A minibinder against a GrpB family protein

The target is a GrpB family protein from an unclassified Haladaptatus.

Target sequence: MEDIRIEIVEYDPEWPVHFEREATRMEEILGEHVVSIEHIGSTSVPGLPAKPIVDICPVVSDMDEGRTCAELLQEAGYSPGEQDRPDDWISLGRNHDEGQQFNVHIRPRYSDAVTRYLLLREYLRDHPEAREEYGEVKRKAAENHSTDITEYTRAKSDIIQSILECARNEGYDPKIE

Starting binder: QNKRTWKLPILGRTFILTQYEDGTYFFFDYKEQDFGFTLEADKDANILRQVIDLAEHFYKALEIVRQ

The two are predicted to dock like this:
Amino acid sequence: MEDIRIEIVEYDPEWPVHFEREATRMEEILGEHVVSIEHIGSTSVPGLPAKPIVDICPVVSDMDEGRTCAELLQEAGYSPGEQDRPDDWISLGRNHDEGQQFNVHIRPRYSDAVTRYLLLREYLRDHPEAREEYGEVKRKAAENHSTDITEYTRAKSDIIQSILECARNEGYDPKIE
Amino acid sequence: QNKRTWKLPILGRTFILTQYEDGTYFFFDYKEQDFGFTLEADKDANILRQVIDLAEHFYKALEIVRQ
């Protein structure tokens, strides 16, 4: 299995600041090739413990635009991710010398992944009790499975699916416009 | 330790399948580390067919959303 070290840290209020600065740079690089640049993942939820890696999702109209975005970002110093799925997902990374790491997830506008990212973000931003429960589940999963990504993922799977179902049932319908 | 893990390349994605001693399996897309599926195999060794069908269903659902 993959040898991944998983660390969960307390929420850092600088994460949105890092996101905004990086997103501004990306908007300059990508121009009209990108529809929007979203702050996703647990660092996008104030108060939520997370891996200290800021997840950014450049949303594109289609993956031809996605490939163009990926080329532009690579020319600007972003590194290609470990595996590419160019039909619906291109991943890249960027590590700054001062320590903030970014994961970049280029996704097509109407993908199920974008819907899931936004549902999780919006629901957890609105619901402190769900946020606290999810934070505890993540922390325990990381403590119990710090080098076992399968067991870490398995430990989080039920609560993530419950959150998504709650968000849909409560009428959350986030859109990229 | 008492589990077996496979990396399965299906439809251009890498999936992880783990088998446990109690006869259950956990299946997830390596790049979608937020959730996965718990599966049970009956007495027939048809688990690979089940995961291929599940991966194809997941991909088809994405295409429907993109319409």
């Amino acid at each position: 299995m993959e040898d991944i070290r998983i660390e969960i840290v307390e929420y850092d209020p600088e994460w949105p600041v890092h996101f905004e600065r990086e997103a501004t740079r990306m908007e300059e690089i990508l121009g009209e090739h990108v529809v929007s640049i979203e702050h996703i993942g647990s660092t996008s939820v104030p108060g939520l413990p997370a891996k200290p890696i800021v997840d950014i999702c450049p949303v594109v109209s289609d993956m031809d635009e996605g490939r163009t975005c990926a080329e532009l970002l690579q020319e600007a110093g972003y590194s290609p991710g470990e595996q590419d799925r160019p039909d619906d997902w291109i991943s890249l990374g960027r590590n700054h010398d001062e320590g903030q790491q970014f994961n970049v997830h280029i996704r097509p506008r109407y993908s199920d992944a974008v819907t899931r990212y936004l549902l999780l973000r919006e629901y957890l931003r609105d619901h402190p009790e769900a946020r606290e429960e999810y934070g505890e589940v993540k922390r325990k999963a990381a403590e119990n499975h710090s080098t076992d990504i399968t067991e870490y993922t398995r430990a989080k799977s039920d609560i993530i699916q419950s959150i998504l179902e709650c968000a849909r049932n409560e009428g959350y319908d986030p859109k990229i416009e | 330790q008492n589990k077996r893990t496979w990396k399965l390349p299906i439809l251009g994605r890498t999936f992880i399948l783990t088998q446990y001693e109690d006869g259950t399996y956990f299946f997830f897309d390596y790049k979608e580390q937020d959730f996965g599926f718990t599966l049970e195999a009956d007495k027939d060794a048809n688990i690979l067919r089940q995961v291929i069908d599940l991966a194809e269903h997941f991909y088809k659902a994405l295409e429907i959303v993109r319409q």

None of these binders has been made or tested, so every structure and binding effect is a prediction.

Round 1. Consider T18A, which tends to improve predicted binding. On the binder's second strand, threonine and alanine alike only graze target Thr150, so the local contacts do not explain the gain. Elsewhere, binder Lys3 settles against target Thr150 and Glu151, while binder Val65 leaves target Tyr110. This variant becomes the template.

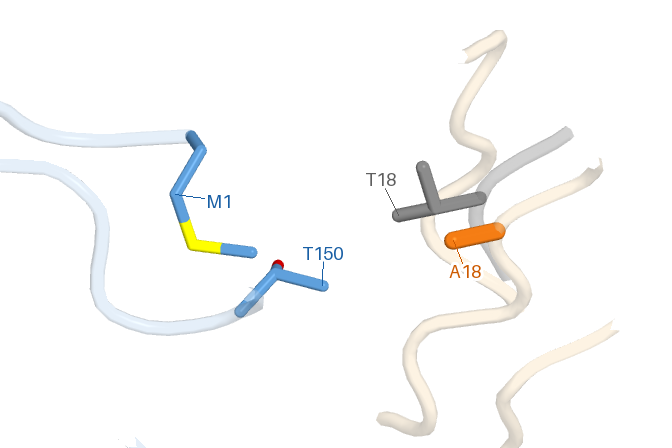
T18A near target Met1 and Thr150, with the old side chain in gray, the new one in orange and target residues in blue. Throughout, dashed lines are the polar contacts of just the one model drawn; some don't hold up in repeat predictions, and the text doesn't count them.

Round 2. For F26Y with D34F, the predicted change in binding is a large decrease. Binder Phe26, on the third strand, rests against target Thr153, Arg154 and Ser157, and Asp34, in the following loop, forms a salt bridge with target Lys156. The variant cannot be placed reliably. Burying a hydroxyl or removing the charge could each be costly, but the pair does not separate them. The template stays.

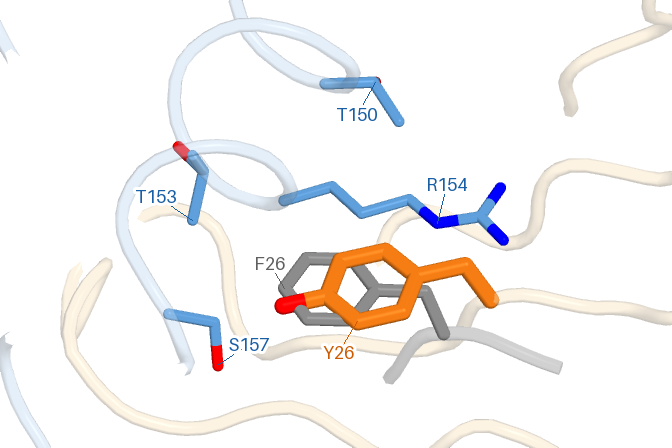
F26Y beside target Thr150, Thr153, Arg154 and Ser157.

Round 3. With G12V and Q33N, the binder appears in the model to bind much less tightly. Both are loop positions: Gly12 skims target Asp84 and Arg85, while Gln33 lies against target Ile149 and makes backbone hydrogen bonds to Thr153 and Lys156. No dependable pose emerges. Valine may strain a turn that suits glycine, or asparagine may fit less well. Neither swap is kept.

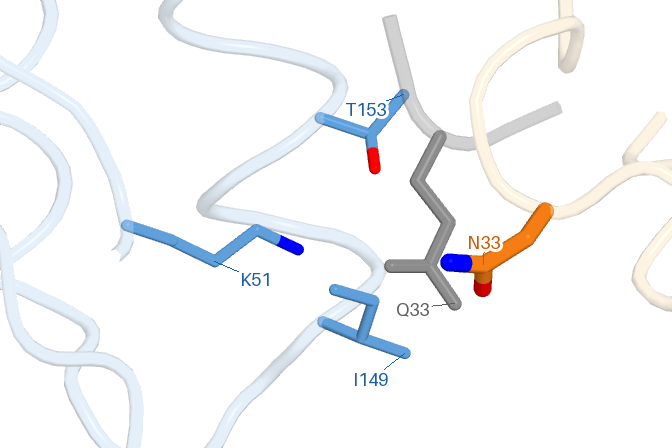
Q33N, overlaid on the earlier pose, with target Lys51, Ile149 and Thr153.

Round 4. Consider T14K with Y20W, which tends to worsen predicted binding sharply. Both sit on the second strand. Thr14 has no lasting target contact, but Tyr20 leans on and hydrogen-bonds to target Glu151 and Arg154. Tryptophan is bulkier and lacks the hydroxyl, a plausible cause, although the pose is too uncertain to show it and the lysine may contribute. The template is unchanged.

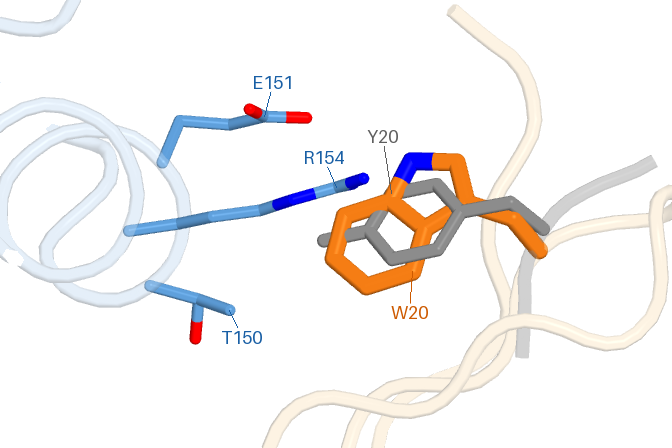
Y20W next to target Thr150, Glu151 and Arg154.

Round 5. For F26H with F28Q, predicted binding falls steeply. These third-strand phenylalanines together cover a target helix at Thr150, Thr153, Arg154 and Ser157. With polar replacements, the model finds no convincing placement, which suggests that this patch needs hydrophobic cover. Both phenylalanines stay.

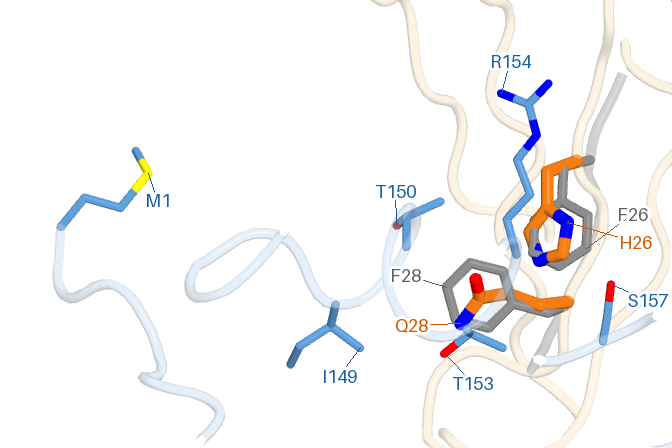
F26H and F28Q facing target Ile149, Thr150, Thr153, Arg154 and Ser157.

Round 6. With F37M and V51S, the binder is predicted to bind more tightly. In the binder's loops, Phe37 brushes target Gln161 and Val51 has no stable contact; afterwards Met37 brushes target Trp89 and Ser51 just reaches Gln161.

The pose shifts. Binder Phe28 gains target Ile149 and binder Glu40 pairs with target Arg154, while binder Phe26, Gln33 and Phe35 give up contacts with target Ser157, Lys156 and Arg116, respectively. The benefit may come from this reseating, and neither swap can be credited alone. Both enter the template.

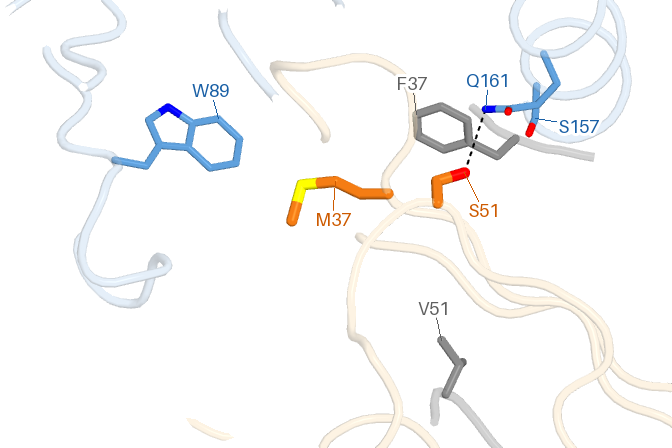
F37M and V51S, with the old binder overlaid on the new pose, near target Trp89, Ser157 and Gln161.

Round 7. Consider F26I with Q33N, which tends to weaken predicted binding greatly. Binder Ile26 keeps target Arg154 but loses the contact phenylalanine makes with Thr153. Gln33 now only skirts target Arg85 and Trp89, whereas Asn33 hydrogen-bonds to Thr153 and Lys156. Binder Arg13 also comes close to the like-charged target Arg107. Lost ring coverage and repulsion may outweigh the new bonds. The template stands.

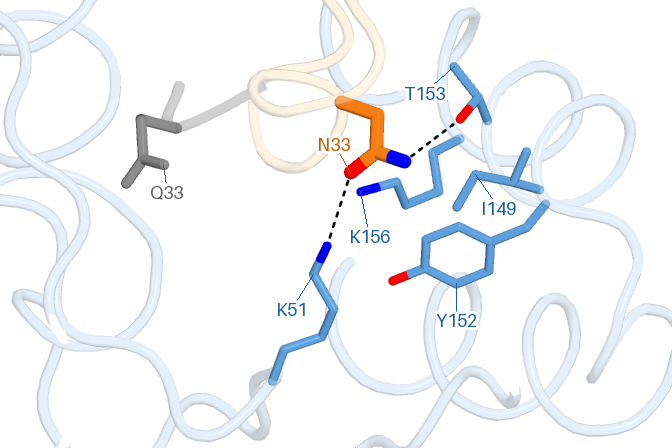
Q33N, with the old binder overlaid on the new pose, among target Lys51, Ile149, Tyr152, Thr153 and Lys156.

Round 8. For A18T with T38F, the predicted change in binding is a large increase. The restored binder Thr18 now sits against target Thr150 and hydrogen-bonds to it, where alanine only grazes it. On the fourth strand, Thr38 scarcely reaches target Thr153 and Ser157, but Phe38 lies across Ser157 and Gln161, plausibly extending the aromatic cover along that helix.

Binder Glu32 and Gln33 gain hydrogen bonds to target His105 and Thr153, and binder Met37 meets target Ala113, although the Glu40 salt bridge and Lys3 packing are lost. Since alanine is preferred at position 18 in round 1, the value of threonine may depend on the pose, or Phe38 may supply the gain. Both swaps join the template.

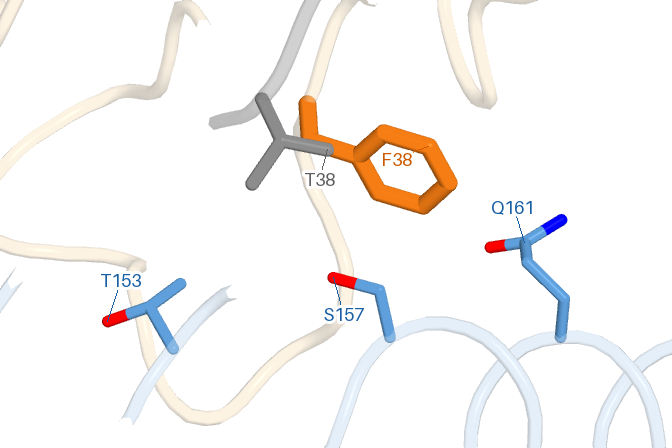
T38F alongside target Thr153, Ser157 and Gln161.

Round 9. With E40D and R49H, the binder appears in the model to bind less tightly. On the fourth strand, Asp40 forms a salt bridge with target Arg154, which Glu40 hardly reaches. On the fifth, Arg49 pairs with target Asp158, whereas the shorter, mostly neutral His49 only skims target Gln161. The lost bridge may be worth more than the new one. The template stays.

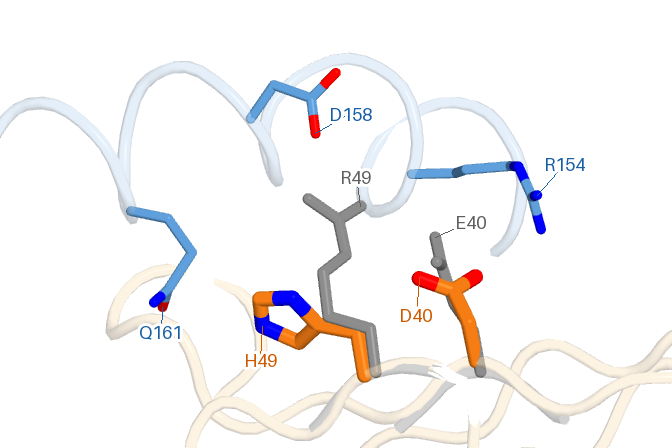
E40D and R49H near target Arg154, Asp158 and Gln161.

Round 10. Consider Q33W, which tends to worsen predicted binding. Binder Gln33 rests on target Ile149 and Thr153 and hydrogen-bonds to the latter. Tryptophan keeps Ile149 and spreads onto target Ile6, Lys51 and Tyr152, but holds Thr153 only through a backbone hydrogen bond. Neighboring binder Glu32 also loses its packing against target Tyr117, so the large ring may disturb the loop despite touching more surface. Gln33 is retained.

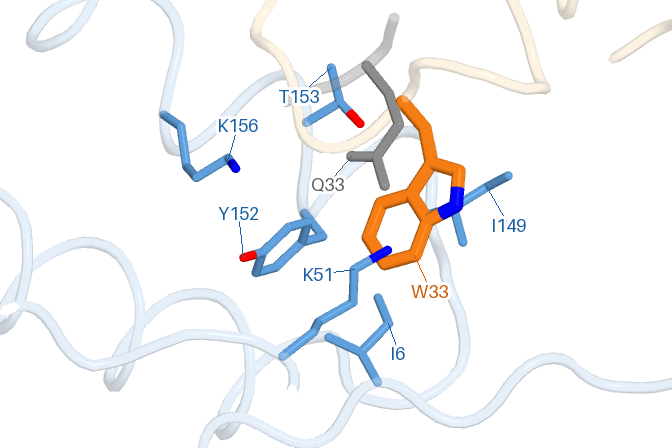
Q33W among target Ile6, Lys51, Ile149, Tyr152, Thr153 and Lys156.

Round 11. For E32R, predicted binding drops sharply. In the same loop, Glu32 forms a salt bridge with target Arg107, hydrogen-bonds to His105 and Tyr117, and nestles against Trp89 and Tyr117. Arginine keeps only the Trp89 contact and brings a positive charge close to Arg107. Trading this polar network for repulsion is the likely cause. Glu32 remains.

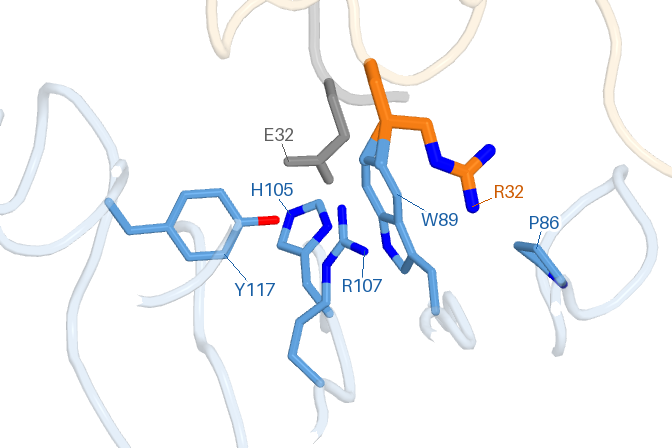
E32R with target Pro86, Trp89, His105, Arg107 and Tyr117.

Round 12. With G36A and R49K, the binder is expected to bind far less tightly. Loop residue Gly36 passes lightly by target Arg116, Ile160 and Gln161, and Arg49 pairs with target Asp158. The variant has no trustworthy pose. A methyl group may crowd the loop or restrict its backbone, and lysine may not reproduce arginine's geometry despite keeping its charge. Neither swap carries forward.

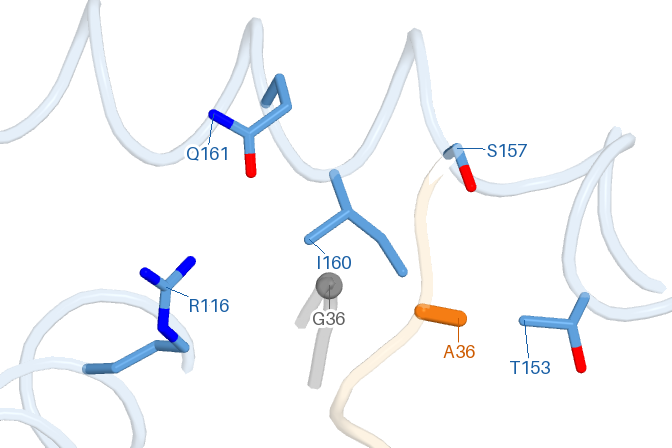
G36A, overlaid on the earlier pose, near target Arg116, Thr153, Ser157, Ile160 and Gln161.

Round 13. Consider F35I, which tends to lower predicted affinity. Binder Phe35 reaches from the loop to target Ile40, Gly41, Asp55 and Tyr117. Isoleucine keeps Tyr117 but otherwise turns to target Ala113, Arg116 and Leu120. Binder Glu32 loses its hydrogen bond to target His105, and binder Asp34 its salt bridge to target Lys51. The ring's reach probably helps anchor the loop in a way that a short, branched side chain cannot. The template keeps Phe35.

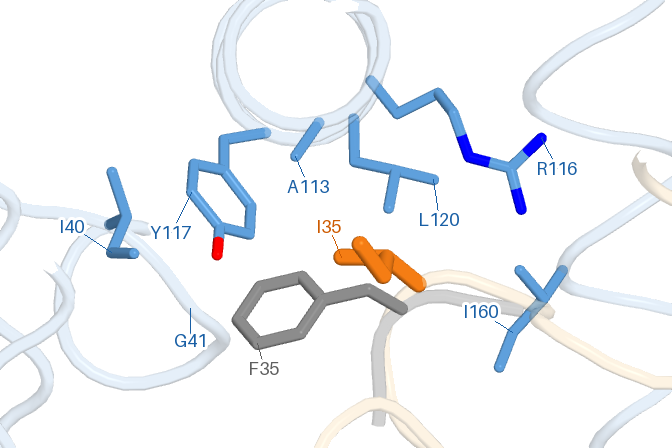
F35I among target Ile40, Gly41, Ala113, Arg116, Tyr117 and Leu120.

Round 14. For F28Q, the predicted change in binding is a large decrease. Binder Phe28 covers target Ile149, Thr150 and Thr153. Glutamine hydrogen-bonds to both threonines but no longer packs against Ile149 or Thr150, and binder Gln33 loses its hold on Thr153. Hydrogen bonds seem a poor substitute for nonpolar burial here, and this swap alone could account for much of the loss in round 5. The template stands.

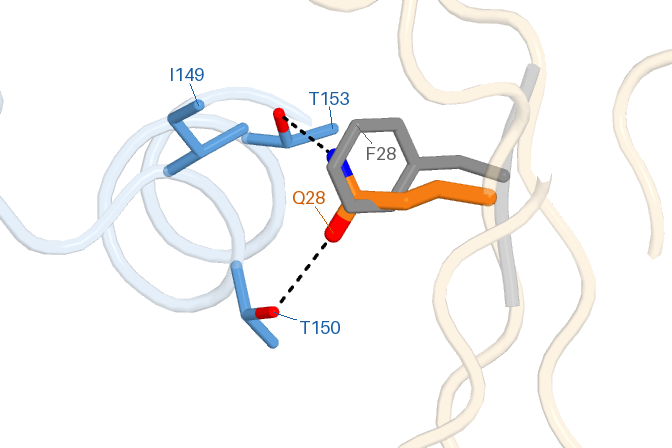
F28Q facing target Ile149, Thr150 and Thr153.

Round 15. With F38P and E40Y, the binder appears in the model to bind about as tightly. Pro38 keeps target Ser157 but gives up Gln161. Tyr40 lies along target Arg154, which glutamate hardly reaches, and hydrogen-bonds to Asp158. Binder Glu32 loses its hydrogen bonds to target His105 and Tyr117 but pairs with Arg85. Gains and losses may cancel, and the template is unchanged.

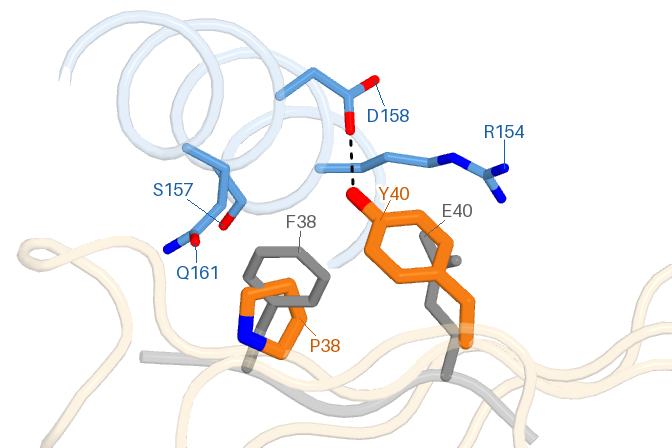
E40Y and F38P beside target Arg154, Ser157, Asp158 and Gln161.

The best design is the template from round 8, which differs from the start by F37M, T38F and V51S. It is predicted to bind much better than the starting binder, and its interface is modelled with confidence.

Final binder: QNKRTWKLPILGRTFILTQYEDGTYFFFDYKEQDFGMFLEADKDANILRQSIDLAEHFYKALEIVRQ

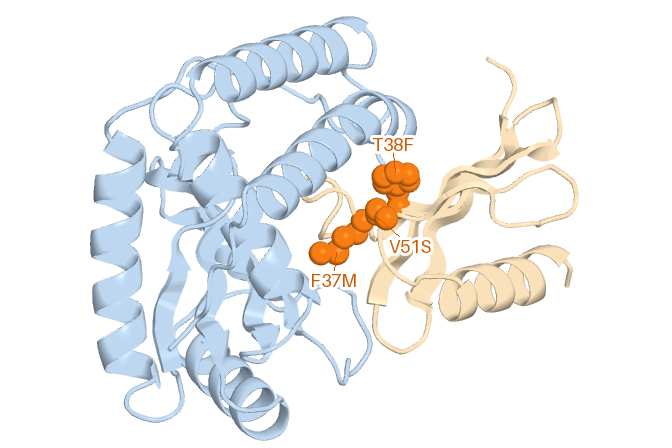
The final complex, with the target in pale blue, the binder in pale orange and side chains that differ from the start as orange spheres.

The predictions favor a binder that lays aromatic side chains along the target helix from Ile149 to Gln161. Binder Phe28 has the clearest support. Tyr20, Phe26 and Phe38 extend that cover, but they change only in paired swaps, and Phe38 can give way to proline when Tyr40 comes with it. Binder Thr18 adds a hydrogen bond to target Thr150, though its value seems to depend on context.

In the binder's loop, the predictions favor an acid at 32 facing target Arg107 and His105, glutamine at 33 against target Thr153, and phenylalanine at 35 reaching target Ile40 and Tyr117. Paired swaps give weaker support for binder Asp34 near target Lys51 and Lys156, glycine at 36, Met37 with Ser51, and Arg49 opposite target Asp158. The changes to avoid are a positive charge at 32, tryptophan at 33, isoleucine at 35, and hydrogen bonds gained at the expense of hydrophobic cover at 28.